Student: Which surface of this Fido domain-containing protein does the minibinder cover?

The target is: MTKSGKNNRAGMTEFVDYQLVKGTLSQGFKYYAALTDPFARAIFMMFMISEVHPFNDGNGRVARVMMNAEFVRADQSRIIVPTVFREDYILALRKLTRHKDPLAYINVMTKLHQFSDNLYGTDFKELKNYLATCNAYEEPSQAKLQIIDRTIIE

The starting binder is: MSKISKKVLEQLSVVLIAFMAEDDDEAEKLLKKYGLENAKVSEAVEEALDDFEDDDDFAEAFISAYSSGKSGGKFSFRHLRRLIRLYASRR

Backbone model:
Amino acid sequence: MTKSGKNNRAGMTEFVDYQLVKGTLSQGFKYYAALTDPFARAIFMMFMISEVHPFNDGNGRVARVMMNAEFVRADQSRIIVPTVFREDYILALRKLTRHKDPLAYINVMTKLHQFSDNLYGTDFKELKNYLATCNAYEEPSQAKLQIIDRTIIE
Amino acid sequence: MSKISKKVLEQLSVVLIAFMAEDDDEAEKLLKKYGLENAKVSEAVEEALDDFEDDDDFAEAFISAYSSGKSGGKFSFRHLRRLIRLYASRR
């Protein structure tokens, strides 16, 4: 009879993962091409590279670079994920990957984009003080990111 | 700029869900429902993906450029712009 059930985990996993990476990237770039809004393109790219995991190392860094390339192309602020917000980001990814619920991910990335719009100027001390006021350096277990409109407090 | 339009939210949600779909037919059906099925990958991207398996030098160059901010842990905007232009020029 057939041997497909016996071999699919050990022998097929290695070949399938490799070929699936190329096919998945091709399909992902097709979906990326369907988007015209820079924010949508950026956060889809971030998700796609993170999930496909196409490189031997540095996938998180590559995903962030390719996401922020979209923002740079559109003359918009880069997104950074401050330490305090890391857990919220991971939980949002889990809702998308495990439940096909993209809303949390989109909301998290919208908040981070809003936060990044407040990161301007060349005065390092002033920027560092603003980041501290937002709890950006805190651990997720000890604080929450406070997104404060910088124009309100100025 | 901080507010995402209803149309953009819908399109982004659809492609994110389509990307997580179990198979291509499910994804294509969803894209058709929302009028997103006709996008095409650029020729340059298709060519780059055909060579992806042997592009260890690209991955190393990309990681090296990102890591070149060792003098402060910062990623250089000049390197980012170079990588964007290289990526775009391959399409």

Tutor: A broad, mostly helical face. The binder's first helix lies along a hydrophobic patch including target Y31, F44, F47 and I106, while its later helices reach target F29, F55 and M66. All structures and binding effects here are computed, with no experimental test.

Student: Binder A59 touches target F55, and binder I63 has no steady contact. Which way does A59N/I63V shift affinity?

Tutor: Neither way; predicted affinity is about unchanged. Neither new residue holds a contact, and the pose shifts, taking binder F58 off target F55. The starting design remains the running best.

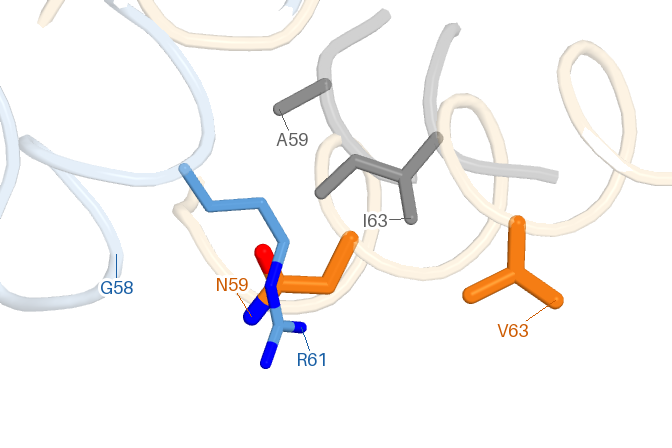
A59N/I63V near target G58 and R61, with the old binder overlaid on the new pose, old side chains gray, new ones orange and target residues blue. Each close-up shows one of several predicted models, with close polar atoms joined by dashes; a bond that most other predictions lack is treated as absent in the text.

Student: Binder D55 has no steady contact. Is D55A tighter, looser or the same?

Tutor: Tighter, in the prediction. A55 nestles against target F55, G58 and V62, and the shifted pose lets binder D56 form a salt bridge with target R61. Removing a charge probably lets this helix settle onto nonpolar surface. This candidate becomes the running best.

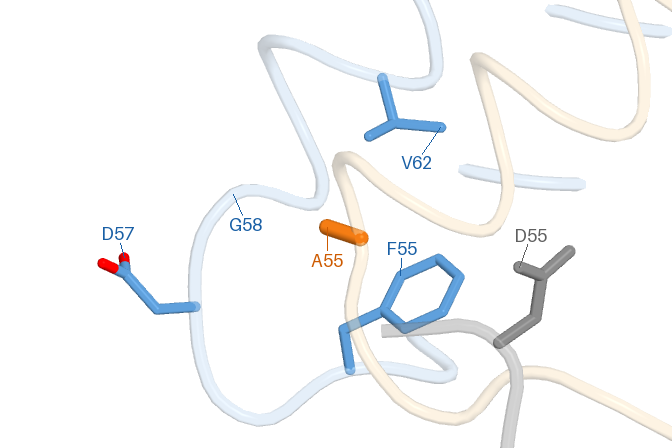
D55A with target F55, D57, G58 and V62, the old binder overlaid on the new pose.

Student: Binder Y87 grazes target R64, V65 and I80. What happens to binding with Y87N?

Tutor: Predicted binding decreases. N87 finds no steady partner, and the binder sits differently. The ring may provide support that a short polar side chain cannot, so Y87 stays.

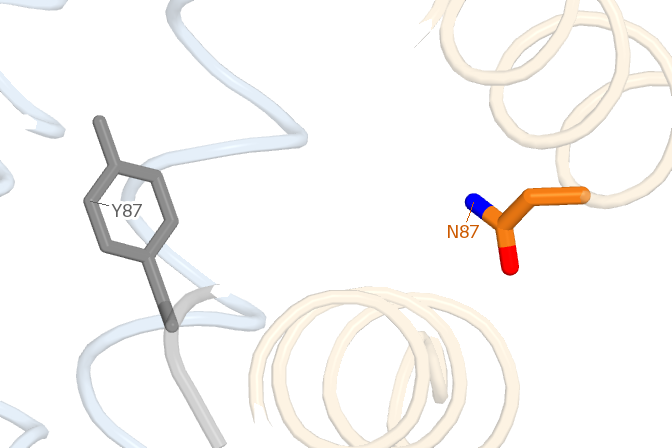
Y87N, with the old binder overlaid on the new pose and no target residue near enough to draw.

Student: Binder A27 brushes target Y31, and binder F62 rests against target F29, Y32, M45 and M66. Where does A27M/F62W send affinity?

Tutor: Sharply downward, by prediction. The binder has no reliable placement, so new contacts cannot be read. Both mutations add bulk and may crowd the interface, but neither can be blamed individually.

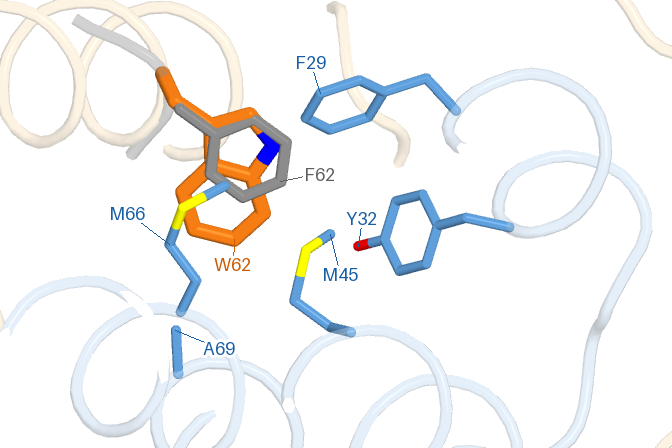
F62W with target F29, Y32, M45, M66 and A69.

Student: Binder S13 lightly touches target P102 and I106. Your verdict on S13A?

Tutor: Looser, as modelled. A13 lies against target P102, but the pose changes. The contacts don't explain the loss, and serine stays.

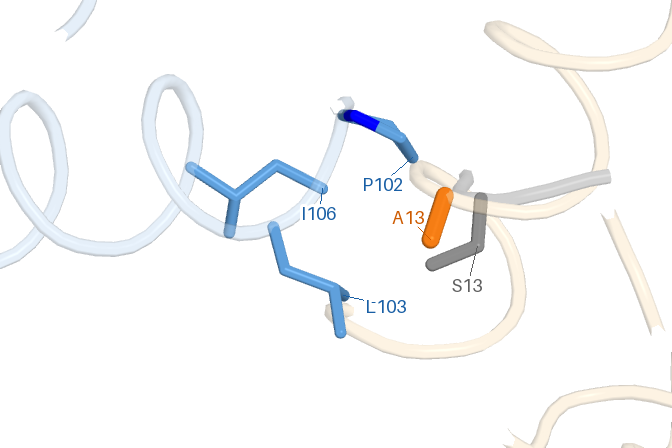
S13A with target P102, L103 and I106.

Student: Binder Y66 hydrogen-bonds to target Y32, R41, E70 and R73, also leaning on Y32 and R73. What does Y66I do?

Tutor: Predicted binding increases. I66 sits against target A69 and R73, with a backbone hydrogen bond to R73. A compact hydrophobic group may fit better here, and hydrogen bonds that merely replace those to water can be worth little. The running best now carries D55A/Y66I.

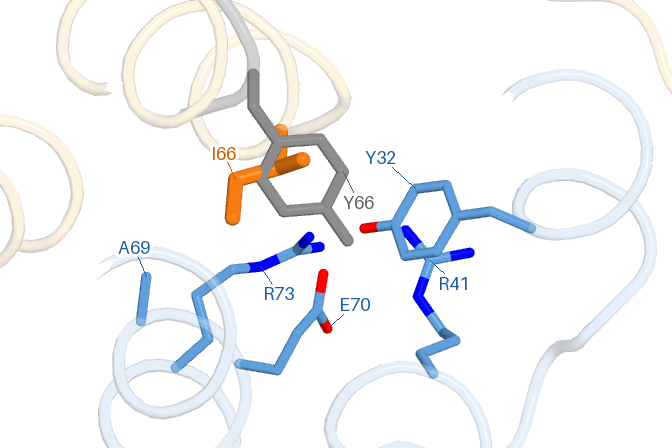
Y66I with target Y32, R41, A69, E70 and R73.

Student: Binder A18 lies against target Y31. Which direction for A18K?

Tutor: Downward; affinity likely drops a lot. K18 still touches target Y31, but the pose shifts, separating binder L31 from that ring and binder L9 from target I106. A long, charged side chain probably lacks room here.

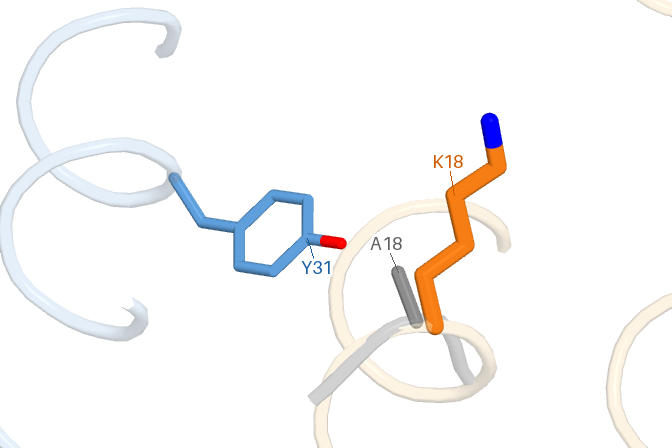
A18K beside target Y31.

Student: Binder L31 also contacts target Y31, and binder D54 skims target F55. Tighter, looser or the same for L31W/D54F?

Tutor: Much looser, the prediction says. W31 reaches target Y31 and A34, while F54 has no steady partner. The pose moves, and binder A55 leaves target F55 and V62. That may be the cost, though either mutation could cause it.

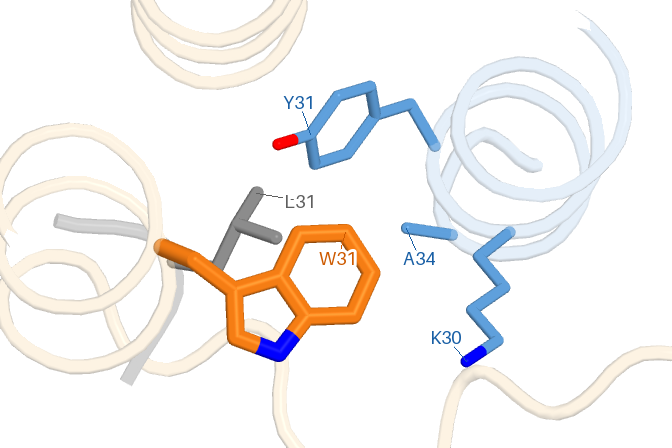
L31W with target K30, Y31 and A34.

Student: Binder L16 sits among target F44, F47, L96, P102 and I106, and binder D56 pairs with target R61. What happens with L16F/D56E?

Tutor: Binding is predicted to increase. F16 keeps those neighbors and adds target Y105, while E56 retains the salt bridge. Fuller occupation of an aromatic pocket is a plausible reason, but the mutations arrive together, so credit can't be assigned. Both join the running best.

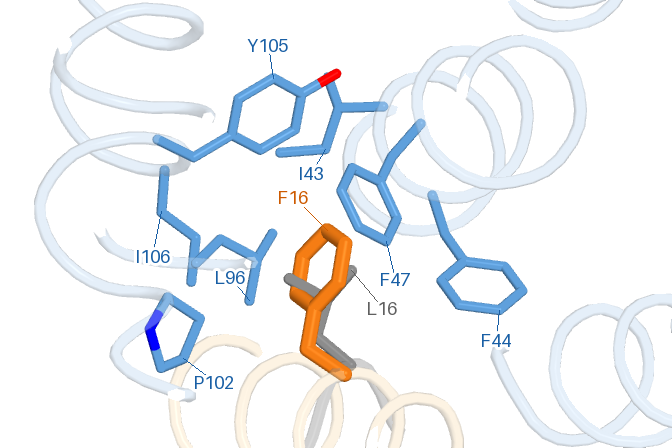
L16F with target I43, F44, F47, L96, P102, Y105 and I106.

Student: Binder L9 rests on target I106. How does L9Y move affinity?

Tutor: In neither direction; it likely stays about level. Y9 touches target L103 as well as I106, so this position seems to tolerate a ring without profiting from it. The running best keeps leucine.

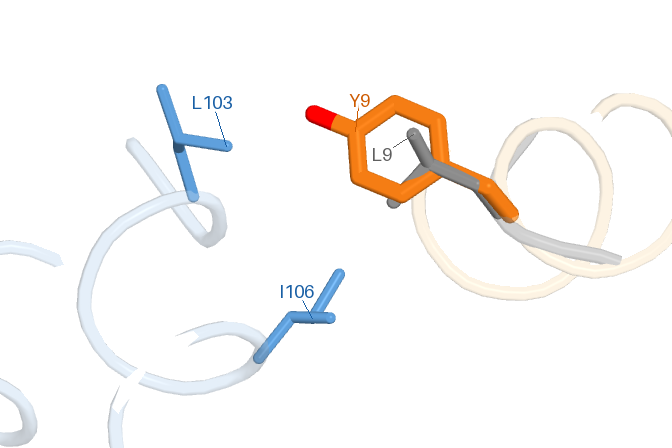
L9Y with target L103 and I106.

Student: Binder A18 still meets target Y31. What is the verdict on A18K in the current running best?

Tutor: Far looser in the model. K18 touches target Y31, and binder E26 gains a salt bridge to target K100, but the shifted pose pulls binder L31, L36 and A39 off target Y31, A34 and A33. The repeated result strengthens the inference that lysine doesn't fit.

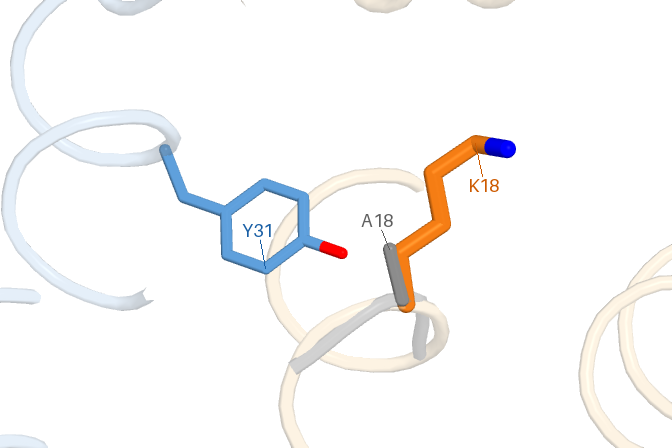
A18K in the updated binder, next to target Y31.

Student: Binder F62 contacts target F29, Y32, M45 and M66. Suppose we introduce F62L?

Tutor: Predicted binding decreases greatly. L62 keeps target F29 and M66 but loses Y32 and M45, and binder F58 and A59 come off target M66. Leucine probably underfills the pocket. Tryptophan may overfill it, although that candidate also carried A27M.

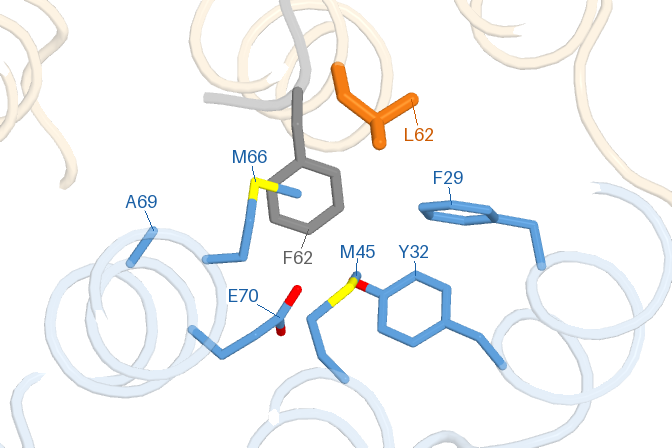
F62L with target F29, Y32, M45, M66, A69 and E70.

Student: Binder L9 touches target I106, and binder V15 touches target Y31, L35 and F44. Which way does L9Y/V15A go?

Tutor: Downward; affinity likely falls. Y9 again adds target L103, while A15 keeps L35 and F44 but loses Y31. Since L9Y alone is about neutral, V15A is the probable cause, perhaps by leaving a gap.

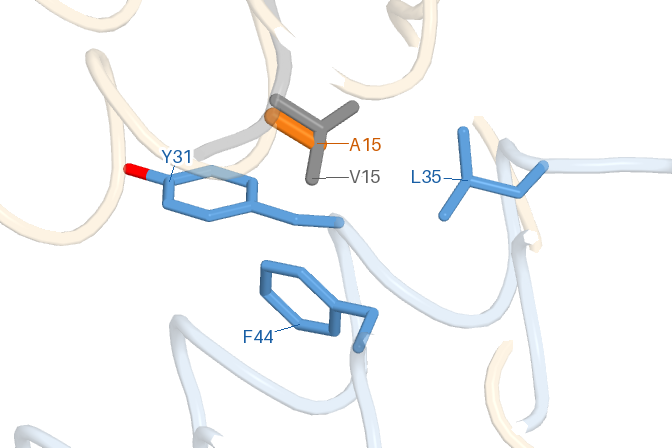
V15A with target Y31, L35 and F44.

Student: Binder Q11 just reaches target L35, and binder G69 has no steady contact. Your call on Q11L/G69E?

Tutor: Much looser, as computed. L11 presses against target L35, and E69 has no steady partner. The pose shifts, and binder L31, L36 and A39 lose their hold around target Y31, A34 and A33. This candidate alone can't show which mutation is responsible.

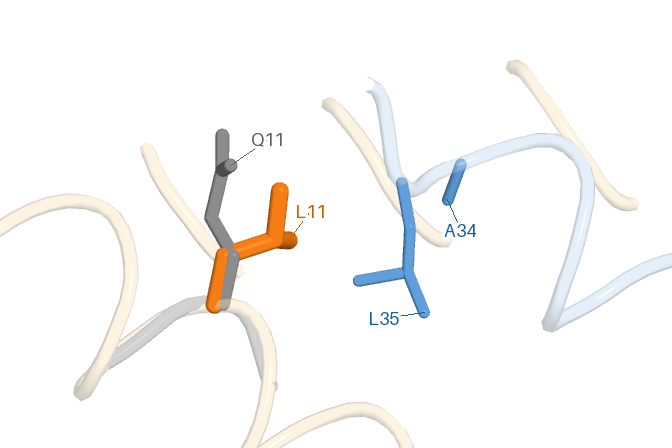
Q11L with target A34 and L35.

Student: And what happens with G69E alone, replacing that same unengaged binder glycine?

Tutor: Predicted binding stays roughly put, so glycine remains. E69 forms a salt bridge with target R73, while binder K74 loses a backbone hydrogen bond to target D75, perhaps an even trade. This points to Q11L, alone or in combination, as the previous candidate's problem.

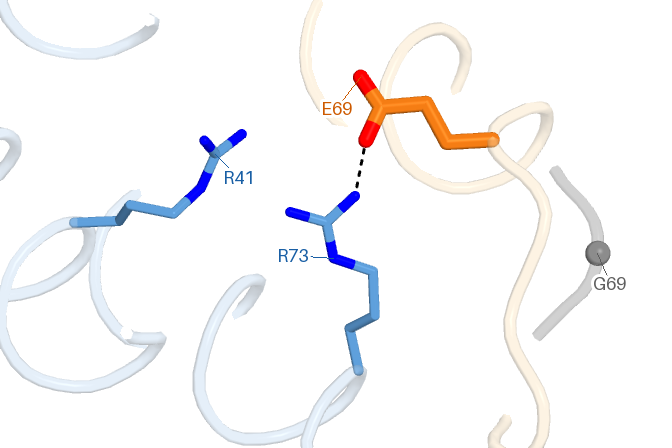
G69E with target R41 and R73, the old binder overlaid on the new pose.

Student: Which design is best overall?

Tutor: The one carrying L16F/D55A/D56E/Y66I. It is predicted to bind far better than the start, with a confidently modelled interface.

Its sequence is: MSKISKKVLEQLSVVFIAFMAEDDDEAEKLLKKYGLENAKVSEAVEEALDDFEDAEDFAEAFISAISSGKSGGKFSFRHLRRLIRLYASRR

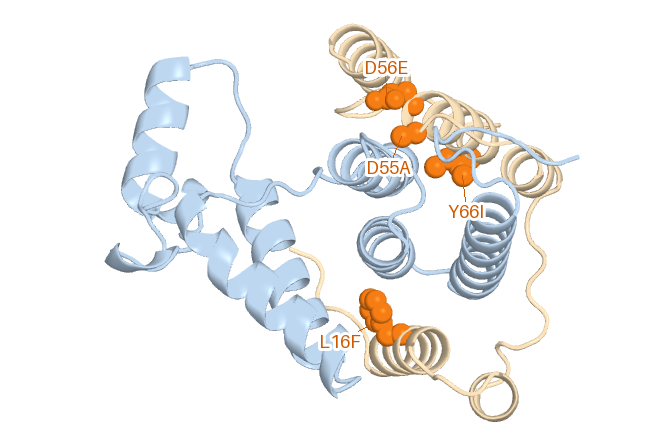
The final complex, with the target pale blue, the binder pale orange and side chains that differ from the start as orange spheres.

Student: So what does this target want from a binder?

Tutor: The predictions favor hydrophobic side chains of well-matched size. On the binder's first helix, L12, V15, F16 and F19 cover the patch around target F44, F47 and I106, with a small A18 against target Y31. On its fourth helix, F58 and F62 meet target F29 and M66, flanked by a small nonpolar residue at 55 and a branched one at 66. Acidic binder residues at 50 and 56 pair with target K22 and R61.

The predictions disfavor lysine at binder position 18, shrinking F62 or probably V15, and the mutations S13A and Y87N, with Q11L also suspect. Above all, they warn against gaining a local contact while displacing the binder from the target's helical face around Y31.